The target was a bacterial DUF222 domain-containing protein.

Target sequence: MEDSAMNISTPAFHPTPAPVAELERLGDEIAELSAHLDAATARLLDLIREFDARAGWNNGFRSCAAWLSWRVGLDPGAARERVRVARALGTLPRLARALAHGELSYAKVRALTRVATPDTEERLLAVGKAGTAEHVERIVRGWRRVDRQAEAQETTYRHGS

Starting minibinder sequence: MSEEDKIALEKLKEFIKKVEFTSEIIFLKVLAQQLIETYEEGKNPRFFRELLKIFLEFKEEYQ

Modelled complex:
Amino acid sequence: MEDSAMNISTPAFHPTPAPVAELERLGDEIAELSAHLDAATARLLDLIREFDARAGWNNGFRSCAAWLSWRVGLDPGAARERVRVARALGTLPRLARALAHGELSYAKVRALTRVATPDTEERLLAVGKAGTAEHVERIVRGWRRVDRQAEAQETTYRHGS
Amino acid sequence: MSEEDKIALEKLKEFIKKVEFTSEIIFLKVLAQQLIETYEEGKNPRFFRELLKIFLEFKEEYQ
């Protein structure tokens, strides 16, 4: 029965490079969980936007961001950014939907909301899906110069007092 | 739009025809497509020029 030692089907249990397949599954799990976190962030921003619009923080706090920093433990800069993005997404339904579906990361959405308008949203979304967060930040920097120039032209008629 | 912008438009149209599709080239093709559409709408020539500068920076980086 020494041939039953060749019945060590254990060699047959190691024909596949399991570490590669396991790492690929781990990578897929990371990507899937990351998309779920982005979708959860979209819901959080919806709640923040509604809470802010109803002045829920105006019972002892100076701002929505101050309440948010206290209530959930965000540093003041991060809290202000969450509130800003929440407000911006109220007029940017395509970016909001992409975040909610995990199709665009929060980092990209946050950057795009600095310059996106309803008439540029579709183009910026297409670019954001194709590029990295760094690509998006570089594009947003250039786009902000154009938006600042347009804003400056509009503000020339504000009262100058 | 200037004659230089028209020359750039034609180069962008040729760039999109490239068969190569590495992740960098795919991104550049998306950017080129947005440039072409911006030009053809004719409403935002400043956006076209600024986005074109960004496109050229990425393209040089990837060469």
């Amino acid at each position: 029965m020494e041939d039953s030692a060749m019945n060590i089907s254990t060699p047959a249990f190691h024909p596949t490079p399991a570490p590669v397949a396991e790492l690929e599954r781990l990578g897929d799990e990371i990507a899937e969980l990351s998309a779920h976190l982005d979708a959860a962030t979209a819901r959080l921003l919806d709640l923040i936007r509604e809470f802010d619009a109803r002045a829920g923080w105006n019972n002892g706090f100076r701002s929505c961001a101050a309440w948010l920093s206290w209530r959930v433990g965000l540093d003041p800069g991060a809290a202000r950014e969450r509130v800003r993005v929440a407000r911006a997404l109220g007029t940017l339904p395509r970016l909001a939907r992409a975040l909610a579906h995990g199709e665009l990361s929060y980092a990209k959405v946050r950057a795009l909301t600095r310059v996106a308008t309803p008439d540029t949203e579709e183009r910026l979304l297409a670019v954001g899906k194709a590029g990295t967060a760094e690509h998006v930040e570089r594009i947003v920097r250039g786009w902000r110069r154009v938006d600042r120039q347009a804003e400056a032209q509009e503000t020339t008629y504000r009262h100058g007092s | 739009m200037s004659e230089e912008d028209k020359i750039a438009l034609e180069k962008l149209k040729e760039f999109i025809k490239k068969v190569e599709f590495t992740s960098e080239i795919i991104f550049l093709k998306v950017l080129a497509q947005q440039l072409i559409e911006t030009y053809e709408e004719g409403k935002n020539p400043r956006f076209f020029r600024e986005l074109l500068k960004i496109f050229l920076e990425f393209k040089e980086e990837y060469q």

All structures and outcomes were computed rather than measured, with each effect judged by comparing predicted interfaces.

Round 1 made the mutation E57D in helix 3 of the binder, and predicted binding was essentially unchanged. Aspartate kept the negative charge of glutamate on a side chain one carbon shorter. Neither the starting design nor the variant could be placed reliably on the target, so there were no contacts to compare.

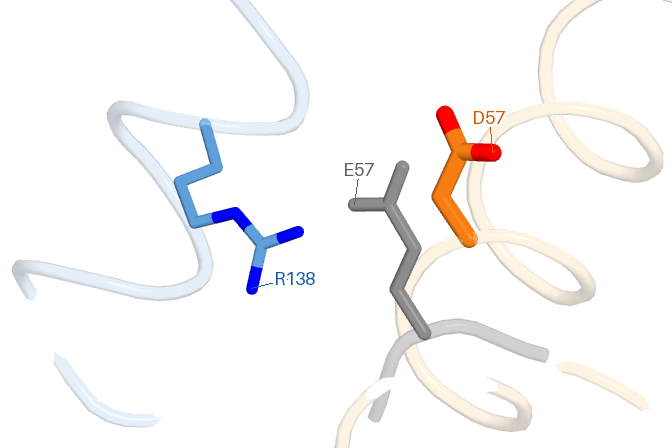
E57D near target R138, with the old side chain in gray, the new one in orange and the target in blue. Dashes in these pictures mark polar contacts in a single prediction; some don't hold up in repeat predictions, and the text doesn't count them.

In round 2, E37W in helix 2 ranked about level with the starting design. The tryptophan lay against target R123, as flat aromatic rings often do with arginine. That contact brought no overall gain, and the mutation was not kept.

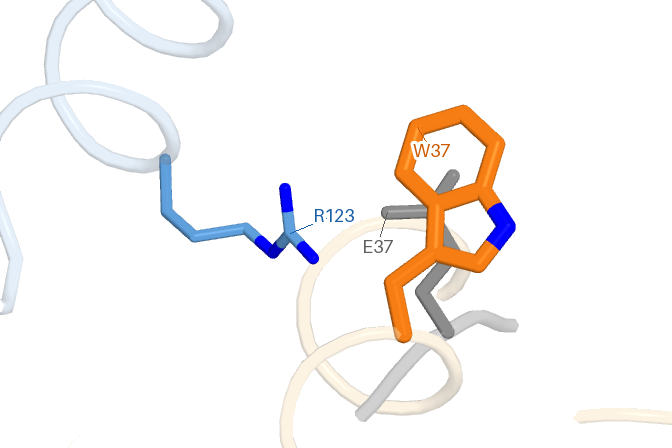
E37W beside target R123.

Round 3 combined R46L and F47E in helix 3, and computed binding went down. The pair removed a positive charge and replaced the neighboring aromatic ring with an acid. With no dependable binding position before or after, contacts could not explain the decline, and neither mutation could be singled out.

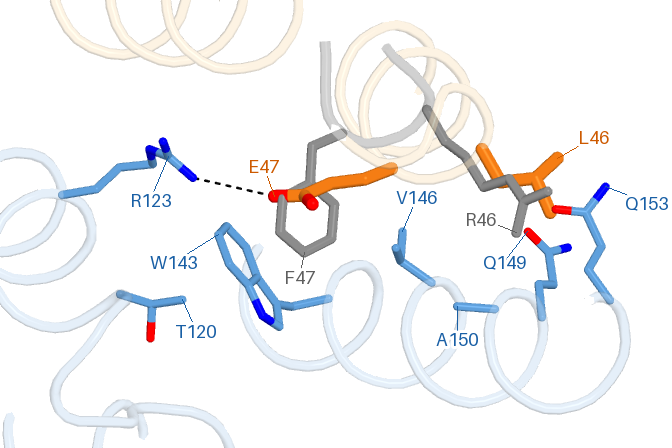
R46L and F47E, with target residues including W143, V146, Q149 and Q153.

Round 4 paired F27S with E37R in helix 2, a combination computed to be unfavorable. Serine took away a large nonpolar surface, while arginine reversed the charge at position 37. Either might have mattered, but the placement of the binder remained too uncertain to tell.

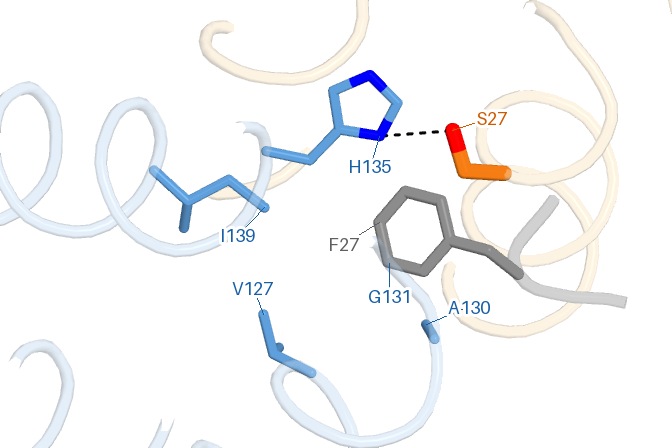
F27S, with target V127, A130, G131, H135 and I139.

E50D, in helix 3, left computed binding about where it was in round 5. The aspartate rested against target W143 and V146, but also sat close to the negatively charged target D147. Repulsion between the two acids may have offset any benefit from the packing.

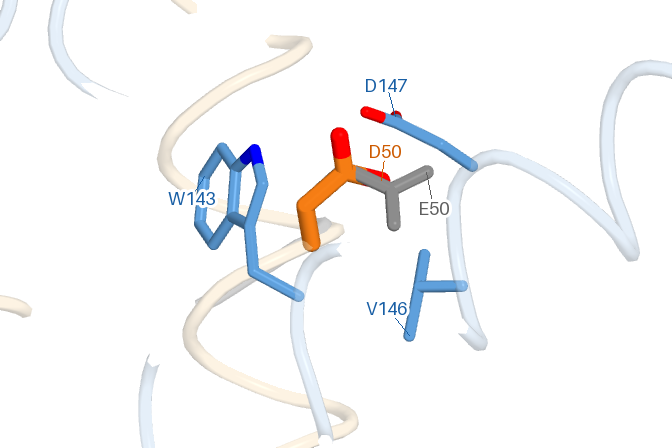
E50D near target W143, V146 and D147, with the old binder laid onto the new pose.

Round 6 replaced two aromatic residues toward the end of helix 3, through F58D and Y62Q, with no appreciable change in rank. Neither new polar side chain held a consistent contact with the target. The starting design, still the best design so far, had no well-defined interface to disrupt, so this result said little about the value of either ring.

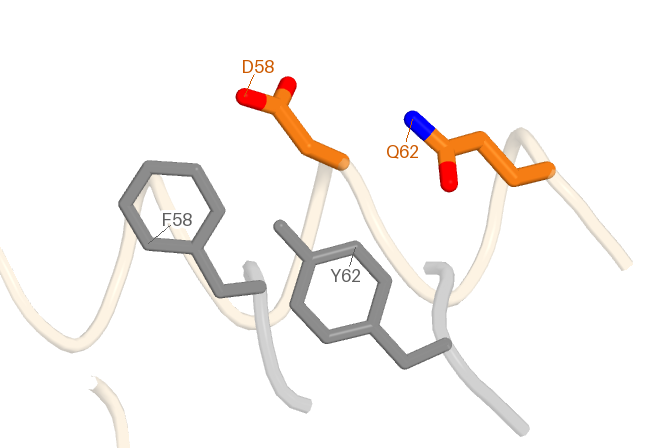
F58D and Y62Q, with the old binder laid onto the new pose.

Round 7 made the single mutation F47L in helix 3, and predicted binding was greatly improved. Where the binder had lacked a reliable placement, L47 now packed against target W143 and V146. Both phenylalanine and leucine are hydrophobic, so the difference probably lay in shape: the smaller, branched leucine appeared to fit this patch better than a broad, rigid ring. The variant became the best design so far, and L47 was carried forward.

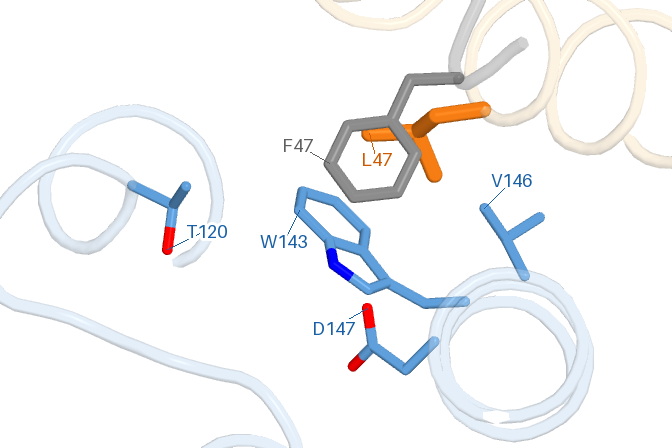
F47L, with target T120, W143, V146 and D147.

Round 8 added L31F and E37I in helix 2, and computed binding went up. F31 packed against target I139, as leucine had, while I37 only grazed target R123, as glutamate had. Elsewhere, binder Q34 gained packing against target A126 and V127, and binder K53 no longer sat close to the like charge of target R145. A closer fit of helix 2 and less repulsion could both have helped, although the credit could not be divided between the mutations. Both were kept.

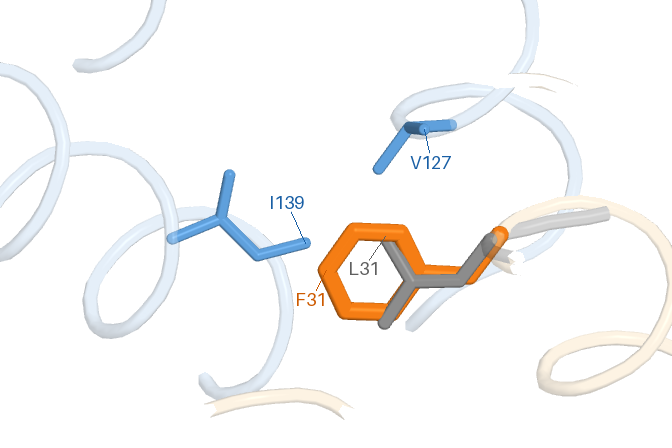
L31F beside target V127 and I139.

In round 9, L47F and E61G in helix 3 ranked far lower than the best design so far. The restored phenylalanine still touched target W143, but lay against target T120 and R123 instead of V146. Glycine gave up the salt bridge from E61 to target R138, and it also tends to destabilize helices. Helix 2 was affected too: binder F27 traded target I139 for V127, and binder T38 lost its hydrogen bond to target R123. The result agreed with the preference for leucine in round 7, though E61G may have added to the loss.

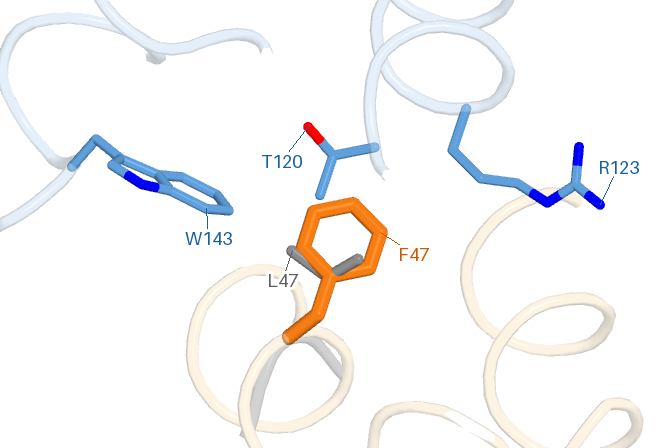
L47F near target T120, R123 and W143, with the old binder laid onto the new pose.

Round 10 introduced R46H and F58D, which together were predicted to impair binding severely. R46 had formed a hydrogen bond with target Q153, whereas histidine merely brushed target V146. F58 had packed against target H135, R138 and I139, and aspartate replaced all of that with a salt bridge to R138. The new charge pair apparently could not repay the lost packing and hydrogen bond. F58D had been part of a neutral pair in round 6, a reminder that tolerance in a poorly placed binder need not carry over to one with a defined interface.

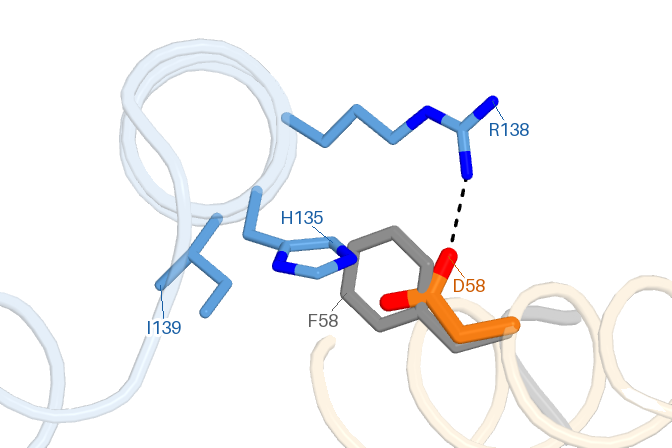
F58D, with target H135, R138 and I139.

Round 11 tested F27K alone, and computed binding fell sharply. From helix 2, F27 had lain against target A130, G131, H135 and I139; with lysine there, the binder could no longer be positioned with confidence. Small residues such as alanine and glycine leave room for a ring to approach the backbone. Lysine probably could not cover that surface, and burying its charge would have been costly.

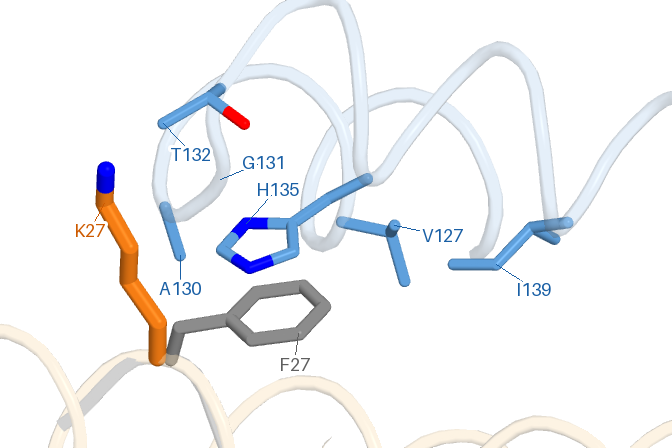
F27K near target A130, G131, H135 and I139, with the variant laid onto the earlier design's pose.

The mutation in round 12, F21N in a binder loop, was computed to be favorable. Neither residue made a lasting contact with the target, so the contacts did not explain the gain. Asparagine often suits turns and exposed positions, which made an effect on the binder's own fold one possibility. N21 was retained in the best design so far.

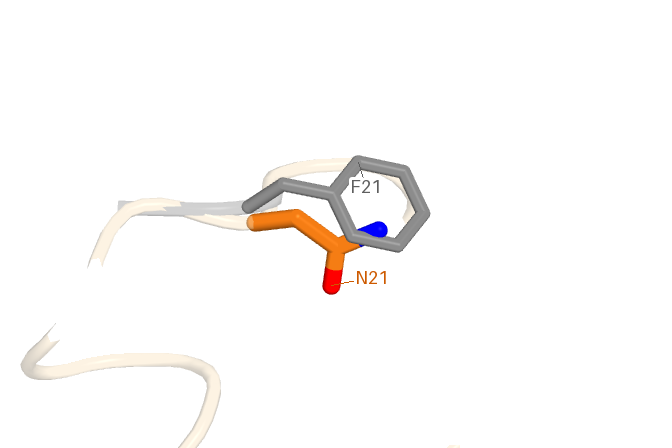
F21N in a loop of the binder.

With E50F in round 13, predicted binding was greatly reduced. E50 had done two jobs, packing against target G142 and V146 while forming a salt bridge with target R145. Phenylalanine kept only the V146 contact. Binder L47 also lost target V146, and binder V30 and I37 came away from target A126 and R123, respectively. Losing the charge pair and adding a bulky ring seemed to have disturbed both helices. The neutral E50D of round 5 was a different case, since it kept the charge and was made before the interface had settled.

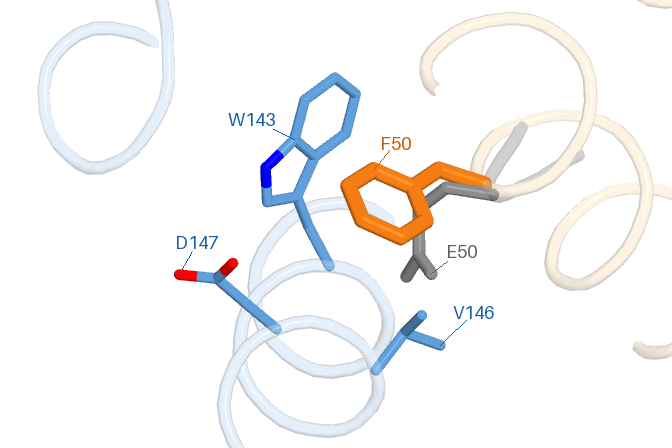
E50F near target W143, V146 and D147, with the old binder laid onto the new pose.

Round 14 put two tyrosines into helix 3, R46Y and L51Y, and the variant ranked far lower. R46 had only skimmed the target in the best design so far, whereas Y46 packed against target Q149 and Q153 and formed a hydrogen bond with Q149. Y51 kept the packing of L51 against target W143, adding a hydrogen bond to it and a contact with target V146. However, the binder shifted, separating its I37 from target R123, its L47 from target W143 and its E50 from target G142. The local gains apparently came at the expense of the wider fit, though neither tyrosine was tested alone.

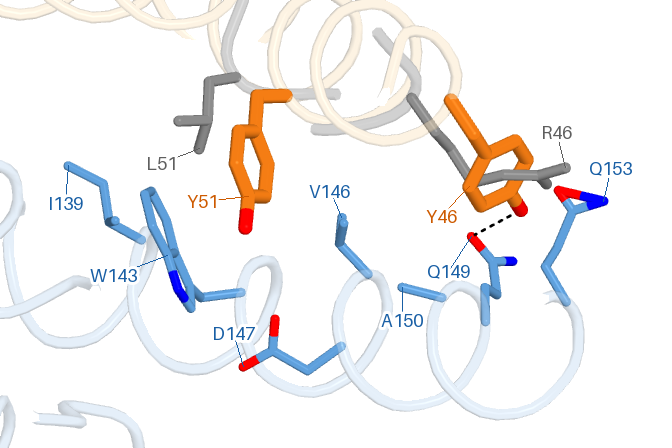
R46Y and L51Y, with target residues including W143, V146, Q149 and Q153.

L47F and I54N, made together in round 15, were computed to be strongly unfavorable. L47 had packed against target W143 and V146, and I54 against target I139, but the variant had no trustworthy position on the target. Phenylalanine at 47 was already suspect from round 7. A polar amide facing I139 could also have hurt, but its share remained unknown.

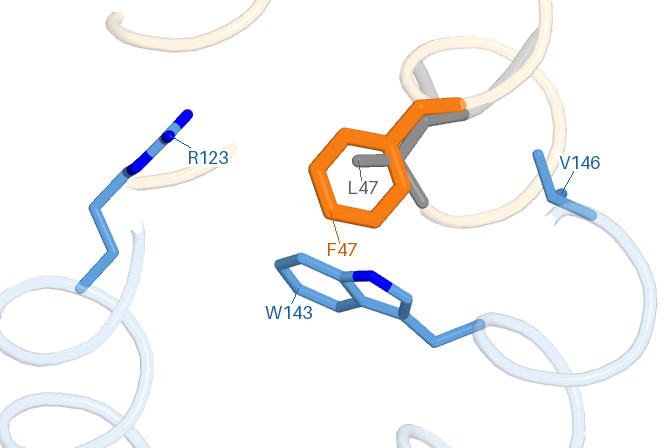
L47F near target R123, W143 and V146, with the variant laid onto the earlier design's pose.

Round 16 made I26Q in helix 2, and predicted binding stayed about the same. Neither side chain engaged the target consistently, and the mutation was not kept. The contrast with neighboring F27 fitted helical geometry: successive side chains point about 100 degrees apart, so one can lie in an interface while the next misses it.

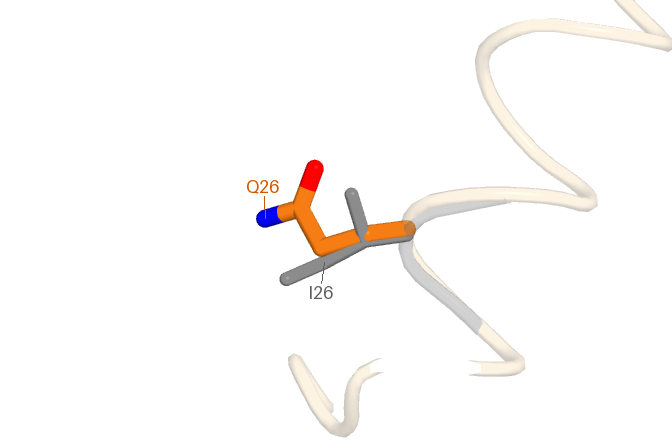
I26Q in helix 2 of the binder.

Round 17 combined T38I in helix 2 with L56N in helix 3, and the pair was predicted to improve binding. Isoleucine gave up the hydrogen bond from T38 to target R123 and touched that residue only lightly. Position 56 had no persistent target contact before or after, so the contacts offered no explanation. Isoleucine may have suited the helix better, or asparagine an exposed site, but the two effects were not separated. Both mutations were kept.

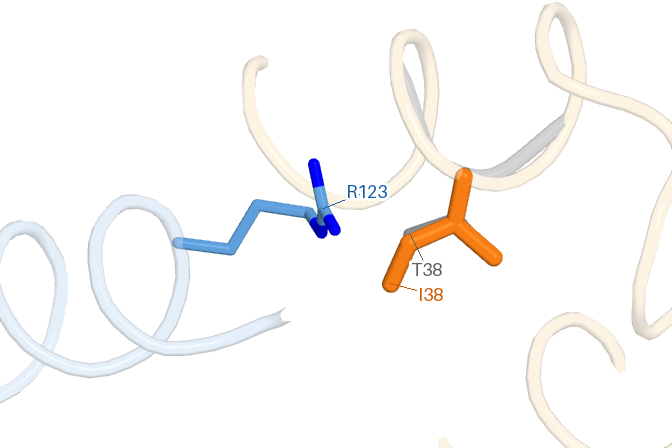
T38I beside target R123.

The design from round 17 was the best overall, carrying F21N, L31F, E37I, T38I, F47L and L56N. It ranked far higher than the starting design, and its interface was predicted with confidence.

Final minibinder sequence: MSEEDKIALEKLKEFIKKVENTSEIIFLKVFAQQLIIIYEEGKNPRLFRELLKIFNEFKEEYQ

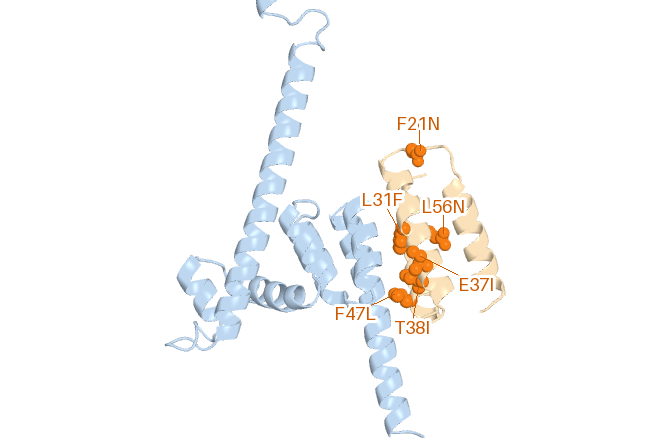
The whole final complex, with the target in pale blue, the binder in pale orange and the side chains that differ from the start as orange spheres.

Against this target, the predictions favored two binder helices presenting a closely fitted hydrophobic face. The clearest preferences, each supported by a single mutation, were leucine over phenylalanine at 47, against target W143 and V146, and phenylalanine over lysine at 27, against target A130, G131, H135 and I139. Binder F31, I54 and F58 joined F27 around target I139, while binder L51 met target W143, and binder V30 and Q34 covered target A126. These supporting residues were never varied alone, so their individual importance was less certain.

Around that face, the favored design matched target arginines with acids: binder E41 with R123, E50 with R145, and E57 and E61 with R138. The evidence was strongest for E50, which supplied both packing and charge. Hydrogen bonds from binder E24 to target H135 and from binder R46 to target Q153 completed the rim, and asparagine was accommodated away from the target at 21 and 56. The predictions argued against charge at 27 and phenylalanine at 47 or 50 and, less directly, against small polar residues at 54 or 58 and paired tyrosines at 46 and 51. They favored preserving the fit of both helices over adding a hydrogen bond or salt bridge at its expense.